Side-chain replacements in a minibinder against a BACK domain-containing protein

The target is a BACK domain-containing protein from Dreissena polymorpha.

Target sequence: MFSSRYLYSGKVEIDAETVLSLLYAAKKYDIPGLDSKCRSFLKENIDTENVCTILDQAILFDDEDLKSICLDFIMDKSEVVLKSDAFVQMTKSGLQEVLKLELFNASECELYTACKRWATQRCRDAGKEENYENIRQALTDELVYLIRYRP

Starting binder sequence: NKFKQLVERIVEIMDDPPSFEEFKEFIKEVEEFIGDDRFGLQFFKNLMMLLRMILAEALGEIDKKDKKERKRYEQIIEYIKQLIQRLKKKLQ

Predicted structure:
Amino acid sequence: MFSSRYLYSGKVEIDAETVLSLLYAAKKYDIPGLDSKCRSFLKENIDTENVCTILDQAILFDDEDLKSICLDFIMDKSEVVLKSDAFVQMTKSGLQEVLKLELFNASECELYTACKRWATQRCRDAGKEENYENIRQALTDELVYLIRYRP
Amino acid sequence: NKFKQLVERIVEIMDDPPSFEEFKEFIKEVEEFIGDDRFGLQFFKNLMMLLRMILAEALGEIDKKDKKERKRYEQIIEYIKQLIQRLKKKLQ
Repeated sequence: MFSSRYLYSGKVEIDAETVLSLLYAAKKYDIPGLDSKCRSFLKENIDTENVCTILDQAILFDDEDLKSICLDFIMDKSEVVLKSDAFVQMTKSGLQEVLKLELFNASECELYTACKRWATQRCRDAGKEENYENIRQALTDELVYLIRYRP
Repeated sequence: NKFKQLVERIVEIMDDPPSFEEFKEFIKEVEEFIGDDRFGLQFFKNLMMLLRMILAEALGEIDKKDKKERKRYEQIIEYIKQLIQRLKKKLQ
């Protein structure tokens, strides 16, 4: 929730990327008190614009607690997150975790639409034609299965 | 090591700011780190963020405090802001 936009209101300028840096330094130097504070700070400042980025980092560093915090937030705010620009920038691993959410209350159609946006962005980033074949290839069989057979 | 001990004190201060006299000892220790040219740019960025986390905690709690405690928090907030400003100048 903290951004440069709030600098003039007396709120502290803290960005999630820097807190993530401190969190992983806390792990490296074995400072559990800092680890705990960084996790609390991220939980308080996770928003629809940053949650997918934070989720990707949690997965990369095998951080189950932070991953759970992100997934809980996504589950609570799914409508906004699925439509966000940050969603299409998520890694495939991050998307797989979102699609595995058992309490995710989106229809198959809504999920497919969001995943199609994601796959279309993959085609654009690769300079590929945005046709059915390339979009389907970007989705892979694994994501299609998760959309169709999600809990 | 000395940096780990400092970070552990920062975490304690976030939970429960100490007396003003104990806080002044913390300020002196931080100033010694700021003045040490052996540390690199990333170290000072991390230190500044840690001080910002103290500031955020104190700002979030100050409206819940009685008159006596509020004054103590105001002093802590003011000194932390000064340290952050020194770090900002150093990082320019």

All structures and changes in binding described here are computational predictions, and none has been checked by experiment.

Variant 1. The starting binder receives p.Lys4Asp and p.Arg52Lys. Its Lys4, in helix 1, hydrogen-bonds to the backbone of target Asp30 and rests against target Ile31, while Arg52, in helix 3, lies on target Val12. Predicted binding is weaker, and the starting design remains the current lead. No reliable binding mode emerges. One possible cause is that aspartate cannot donate the hydrogen bond and brings negative charge toward target Asp30.

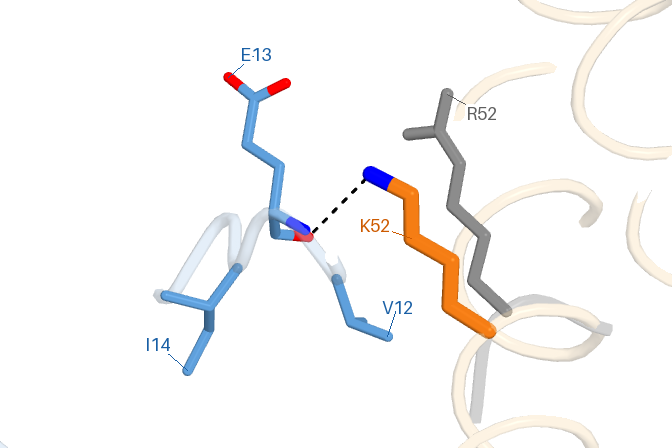
Replacement p.Arg52Lys beside target Val12, Glu13 and Ile14, with the old side chain gray, the new one orange and target residues blue. Each close-up shows one of several predicted models, with close polar atoms joined by dashes; only those that persist from model to model count as bonds in the text.

Variant 2. Replacement p.Lys4Leu alters the same contact with target Asp30 and Ile31, and p.Leu50Gln alters a helix 3 leucine that meets target Leu22. The pair is predicted to be strongly deleterious. The binder cannot be placed with confidence, perhaps because it loses a hydrogen-bond donor at one site and gains a polar amide at a hydrophobic one.

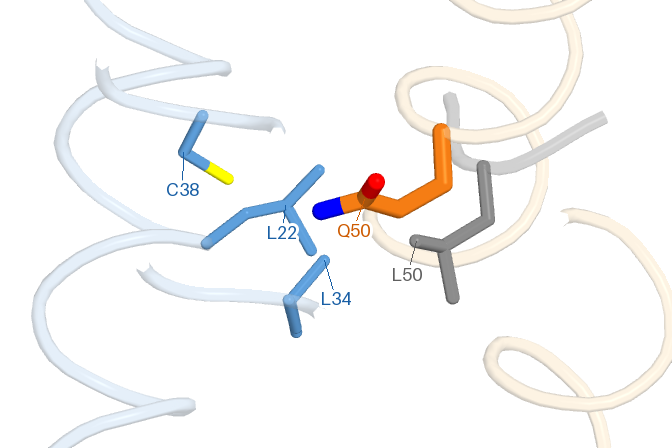
Replacement p.Leu50Gln, overlaid on the earlier pose, near target Leu22, Leu34 and Cys38.

Variant 3. Here p.Val11Asn accompanies p.Met53Tyr. Val11 in helix 1 sits against target Gly33, Leu34 and Lys37, and Met53 in helix 3 against target Lys37, Cys38 and Phe41. The variant is expected to be a weaker binder. Its contacts are uncertain, but both new side chains carry polar groups that may be costly to bury.

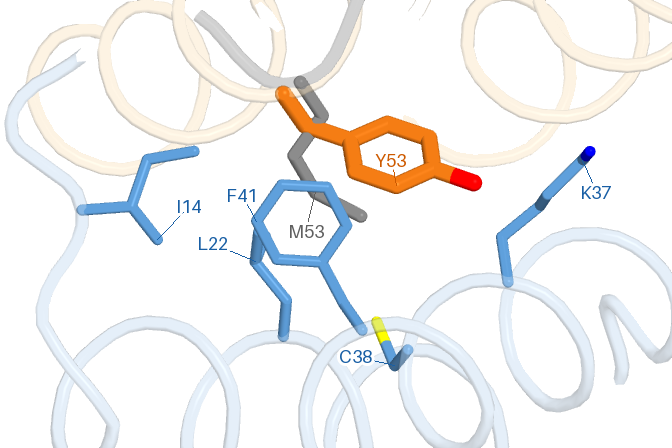
Replacement p.Met53Tyr, overlaid on the earlier pose, near target Lys37, Cys38 and Phe41.

Variant 4. Helix 3 takes p.Leu50Phe, p.Met53Ala and p.Ala56Ser. Leu50 contacts target Leu22, Met53 reaches target Lys37, Cys38 and Phe41, and Ala56 fits against target Val12 and Phe41. Predicted binding is much weaker, with no dependable pose. Changing size and polarity on successive helical turns probably disturbs the fit, although no single replacement can be blamed.

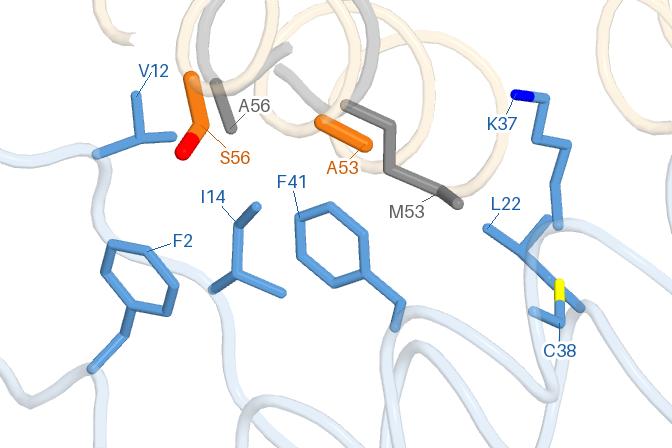
Replacements p.Met53Ala and p.Ala56Ser, overlaid on the earlier pose, near target Val12, Cys38 and Phe41.

Variant 5. Replacement p.Asp15Glu lengthens the helix 1 residue that forms a salt bridge with target Lys37, while p.Leu50Met changes the partner of target Leu22. Together they are expected to reduce affinity. The complex is poorly defined even though charge and hydrophobicity are conserved, which suggests that side-chain length or flexibility matters at one or both sites.

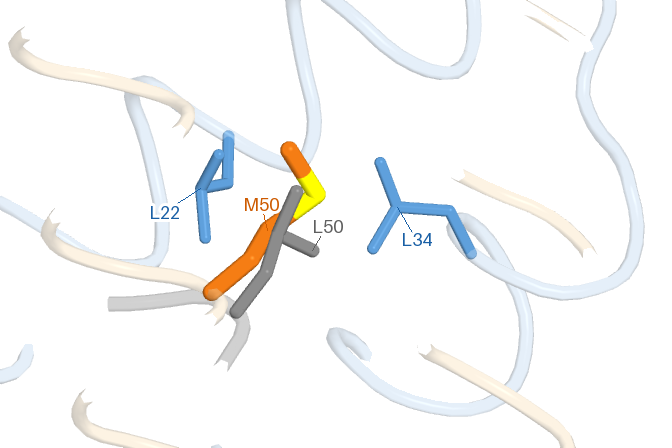
Replacement p.Leu50Met with target Leu22 and Leu34.

Variant 6. The replacements are p.Met14Leu in helix 1 and p.Met49Gln and p.Glu57Ser in helix 3. Met14 leans on target Lys37, Met49 covers target Ile14, Thr18 and Leu22, and Glu57 only grazes target Lys37 and Phe41. The combination is predicted to be deleterious. No new contacts can be assigned, but glutamine may be too polar for the largely nonpolar patch under binder position 49.

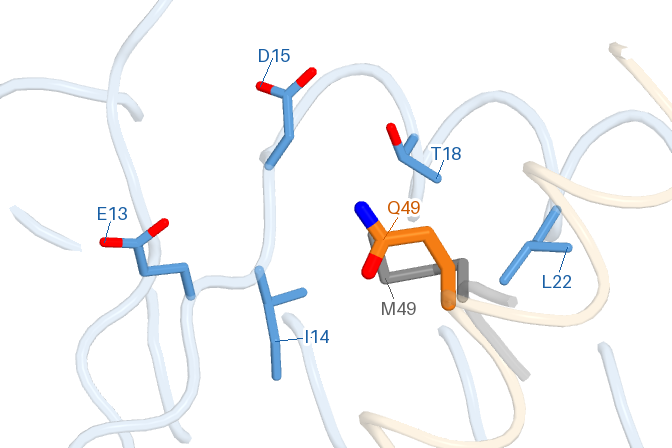
Replacement p.Met49Gln near target Ile14, Thr18 and Leu22.

Variant 7. This variant combines p.Val7Ile, p.Leu50Ile and p.Arg52Lys. Val7 in helix 1 nestles against target Ile31 and Leu34, while Leu50 and Arg52 meet target Leu22 and Val12, respectively. The modelled interface deteriorates, leaving the binder's position uncertain. Each residue keeps its chemical class, so altered shape is a plausible cause.

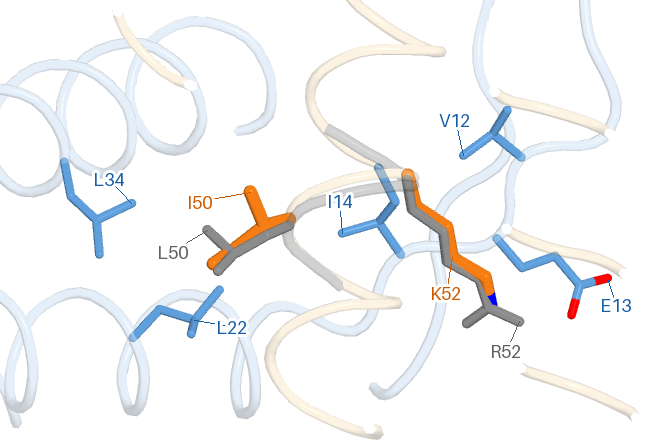
Replacements p.Arg52Lys and p.Leu50Ile near target Val12, Leu22 and Leu34.

Variant 8. Replacement p.Glu8Arg changes a helix 1 residue that brushes target Ile31. It comes with p.Leu50Ile, opposite target Leu22, and p.Met53Phe, opposite target Lys37, Cys38 and Phe41. A weaker binder is expected, and no convincing pose is found. A beta-branched side chain and a rigid ring on adjacent turns may fit poorly, though the charge reversal could also contribute.

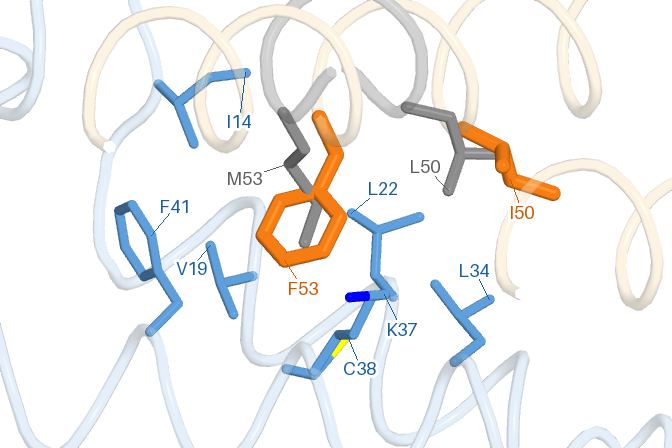
Replacements p.Met53Phe and p.Leu50Ile among target Leu22, Lys37, Cys38 and Phe41.

Variant 9. With p.Met49His and p.Arg52Val, the binder exchanges the methionine over target Ile14, Thr18 and Leu22 and the arginine on target Val12. This is expected to reduce affinity greatly. The binding mode is unresolved. Histidine may be a poor substitute for a flexible nonpolar chain, and valine is both shorter than arginine and less suited to a helix.

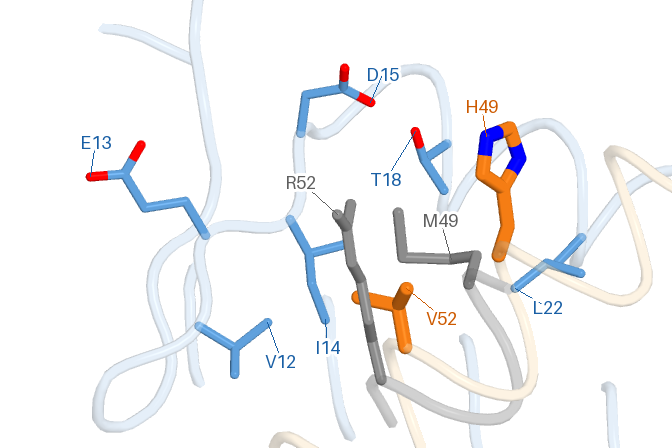
Replacements p.Met49His and p.Arg52Val near target Val12, Ile14, Thr18 and Leu22.

Variant 10. Helix 3 receives p.Gly40Leu, p.Arg52His and p.Glu57Lys. Gly40 has no consistent target contact, Arg52 lies on target Val12, and Glu57 skims target Lys37 and Phe41. Predicted binding is much stronger, and this variant becomes the current lead. His52 keeps the contact with target Val12, Lys57 forms a salt bridge with target Glu44, and Leu40 still has no steady partner. The pose shifts, so that binder Phe3 meets target Tyr29, Phe43 meets target Leu22, and Lys4 forms a salt bridge with target Asp30. Binder Met49 leaves target Thr18 and Leu22, and Met53 leaves target Lys37. Replacing a flexible glycine may stabilize the helix, but this variant alone cannot apportion the gain.

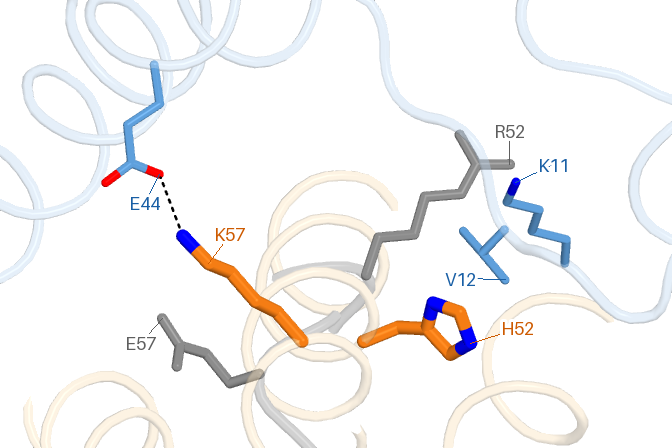
Replacements p.Arg52His and p.Glu57Lys near target Lys11, Val12 and Glu44, with the earlier binder overlaid on the variant's pose.

Variant 11. In the current lead, Leu50 contacts target Leu22 and Phe41, and Lys81 in helix 4 lightly touches target Gly10 and Val12. Introducing p.Leu50Val and p.Lys81Tyr is predicted to be neutral, and neither is kept. Val50 meets target Ile14 and Leu22, and Tyr81 spreads over target Gly10, Lys11 and Val12. Binder Leu47 reaches target Leu22, while Asn46 loses a hydrogen bond to target Ser21. The gains and losses may roughly cancel.

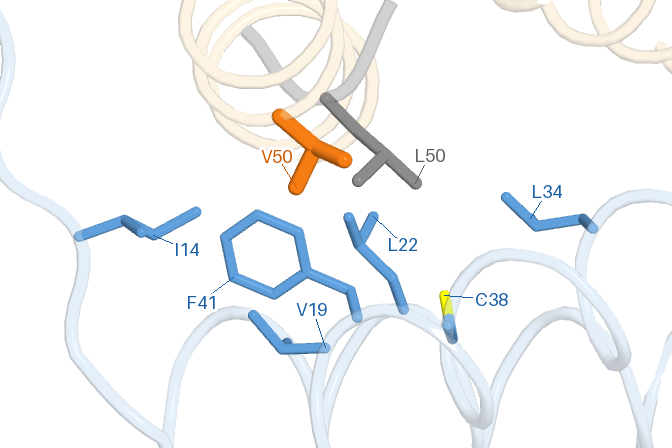
Replacement p.Leu50Val among target Ile14, Leu22 and Phe41.

Variant 12. The replacements are p.Val11Trp, p.Ile54Asp and p.Lys81Phe. Val11 adjoins target Gly33, Leu34 and Lys37, Ile54 in helix 3 has no persistent target contact, and Lys81 grazes target Gly10 and Val12. The modelled interface deteriorates. Trp11 retains target Gly33 and Leu34 but loses target Lys37, whose salt bridge passes from binder Asp15 to Asp54. Phe81 meets target Val12 and Phe43 gains target Leu34, while the hydrogen bond from Asn46 to target Ser21 disappears. The bulky indole may disturb the arrangement around target Lys37 more than the new contacts can offset.

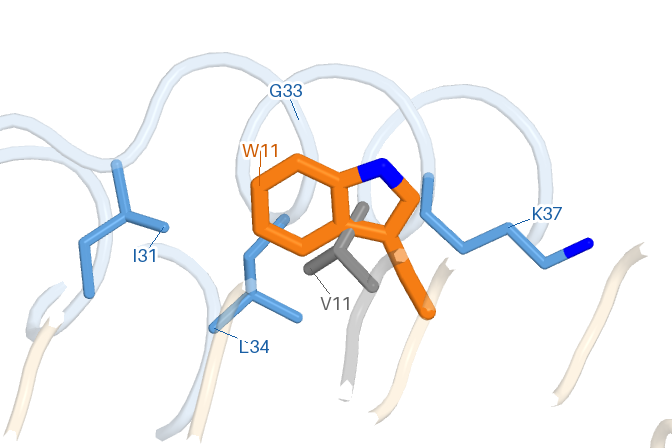
Replacement p.Val11Trp with target Ile31, Gly33, Leu34 and Lys37.

Variant 13. Here p.Glu8Tyr joins p.Asn46Leu. Glu8 scarcely reaches target Ile31, whereas Asn46 in helix 3 rests on target Thr18 and Leu22 and hydrogen-bonds to target Ser21. Predicted binding is weaker. Tyr8 lies against target Ile31 and Leu46 against target Ser21 and Leu22, in a shifted pose. Binder Leu47 gains target Leu34, Met49 regains target Thr18, and Phe3 moves from target Tyr29 to Ile31. However, Lys4 loses its salt bridge to target Asp30 and Val7 parts from target Ile31, so displacement of helix 1 may explain the result.

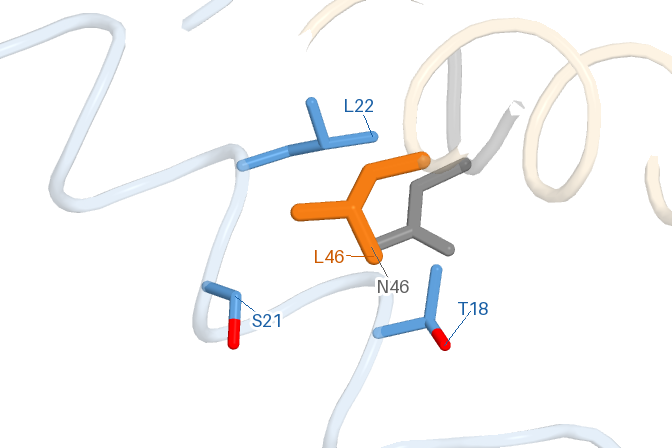
Replacement p.Asn46Leu with target Thr18, Ser21 and Leu22.

Variant 14. Replacements p.His52Arg and p.Lys57Glu restore the starting residues where His52 touches target Val12 and Lys57 pairs with target Glu44. Predicted binding is essentially unchanged, and the current lead stands. Arg52 makes no steady contact and Glu57 sits near the like charge of target Glu44, so the contacts do not explain this tolerance. Since the variant differs from the start only by p.Gly40Leu, that replacement appears to supply most of the gain in variant 10, perhaps by stabilizing helix 3.

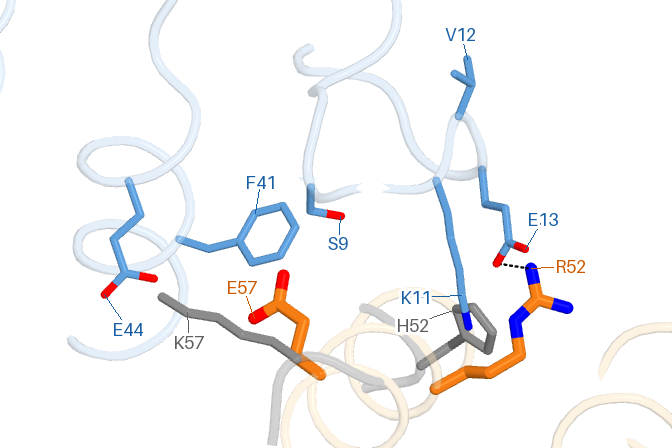
Replacements p.His52Arg and p.Lys57Glu near target Val12, Phe41 and Glu44.

Variant 15. Replacement p.Met14Phe changes a residue lying along target Lys37, and p.Lys81Ala shortens one in marginal contact with target Gly10 and Val12. The variant is expected to be a far weaker binder, and it has no trustworthy pose. Because Lys81 touches so little, a rigid ring at binder position 14 is the likelier cause, although the two effects are not separated.

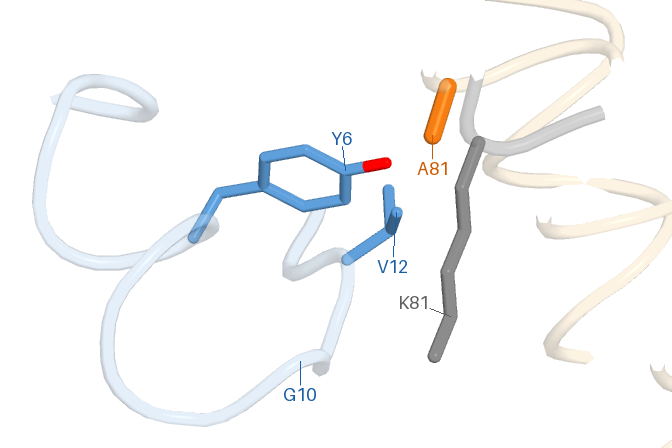
Replacement p.Lys81Ala, overlaid on the earlier pose, near target Tyr6, Gly10 and Val12.

Variant 16. Replacement p.Asn46Gln extends the side chain that contacts target Thr18, Ser21 and Leu22, while p.Ile54Ala trims one with no regular target partner. The pair is predicted to be neutral and is not carried forward. Gln46 reproduces both the packing and the hydrogen bond, and Ala54 stays clear of the target, which probably explains why so little changes.

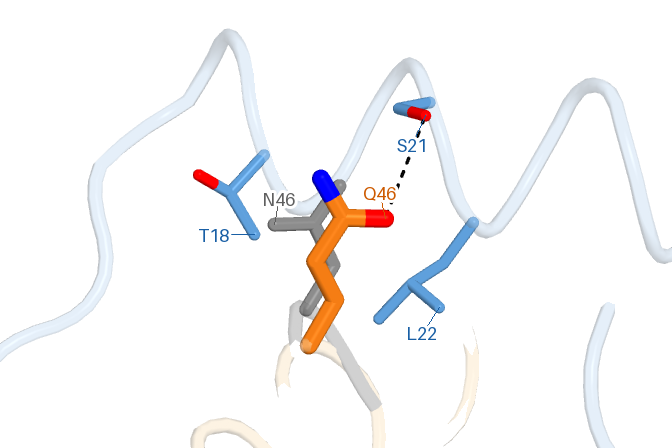
Replacement p.Asn46Gln with target Thr18, Ser21 and Leu22.

Variant 17. This variant pairs p.Asn46Asp with p.Met53Ala. Asn46 contacts target Thr18, Ser21 and Leu22, and Met53 now lies against target Ile14 and Phe41. The modelled interface improves, and both replacements enter the current lead. Asp46 stays on target Thr18 and Leu22 without the hydrogen bond to Ser21, Ala53 retains target Phe41, and binder Phe43 gains target Leu34. The smaller residue may let helix 3 settle more closely. Neither replacement is tested alone, however, and variant 4 also contains Ala53, so any benefit from it seems to depend on its surroundings.

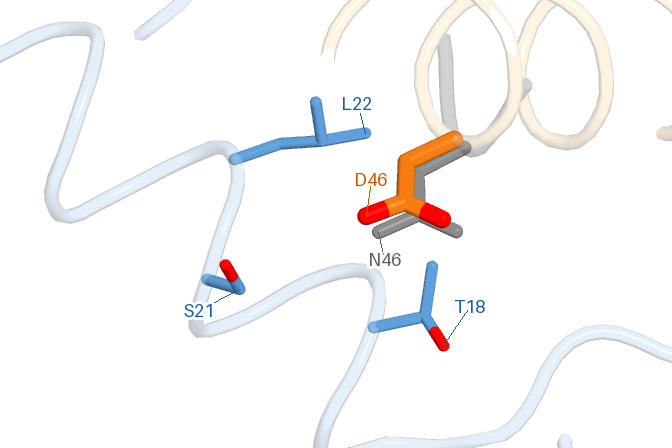
Replacement p.Asn46Asp with target Thr18, Ser21 and Leu22.

Variant 18. The current lead receives p.Val7Lys, p.Val11Met and p.Leu50Val. Val7 contacts target Ile31 and Leu34, Val11 contacts target Gly33, Leu34 and Lys37, and Leu50 contacts target Ile14, Leu22 and Phe41. The set is expected to reduce affinity sharply and is not retained. In a different pose, Lys7 touches target Ile31 and hydrogen-bonds to the backbone of target Asp30, Met11 adds target Ile31, and Val50 meets target Leu22 and Cys38. A charge and a longer side chain on the nonpolar face of helix 1 plausibly force this rearrangement.

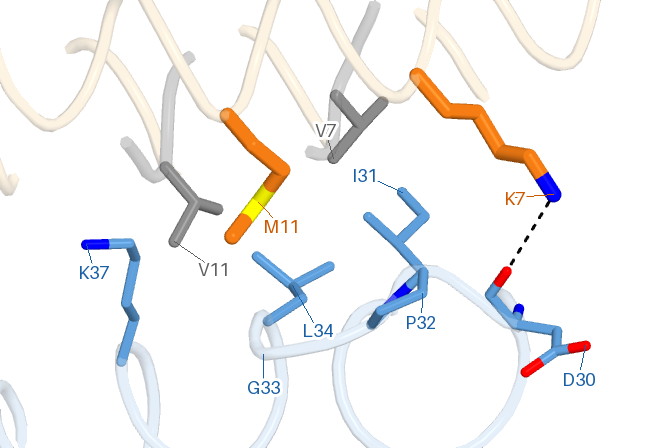
Replacements p.Val11Met and p.Val7Lys near target Asp30, Ile31, Leu34 and Lys37.

The best design overall is variant 17, which carries p.Gly40Leu, p.Asn46Asp, p.Arg52His, p.Met53Ala and p.Glu57Lys. Its interface is modelled with confidence, and its predicted binding is much stronger than that of the starting design.

Final binder sequence: NKFKQLVERIVEIMDDPPSFEEFKEFIKEVEEFIGDDRFLLQFFKDLMMLLHAILAKALGEIDKKDKKERKRYEQIIEYIKQLIQRLKKKLQ

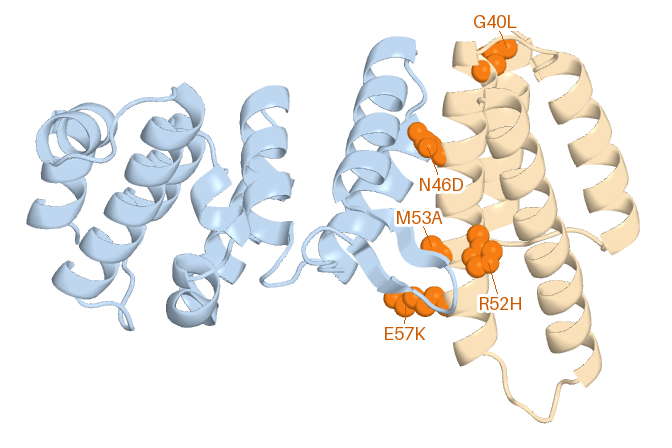
The final complex, with the target pale blue, the binder pale orange and side chains that differ from the start as orange spheres.

Against this target, the predictions favor two helices presenting a hydrophobic face with polar edges. On binder helix 1, compact Val7 and Val11 cover the target from Ile31 to Lys37, and flexible Met14 lies along that lysine. At the edges, binder Lys4 donates a hydrogen bond to the backbone of target Asp30, and Asp15 pairs with target Lys37. The aromatic rings of binder Phe3 and Phe39 meet target Tyr29.

On helix 3, the predictions favor nonpolar Phe43, Met49 and Leu50 over the surface formed by target Ile14, Leu22, Ala25, Leu34 and Phe41, with small Ala53 accompanied by polar Asp46. Leucine in place of glycine at binder position 40 appears to give the largest benefit despite making no steady contact. His52 and the salt bridge from Lys57 to target Glu44 seem dispensable, as does the hydrogen bond to target Ser21.

The predictions disfavor combinations that remove binder Lys4, put larger or polar residues at positions 7 and 11, place a ring at 14, or make 49 or 50 polar. These cautions are inferences, since each such replacement is tested only alongside others.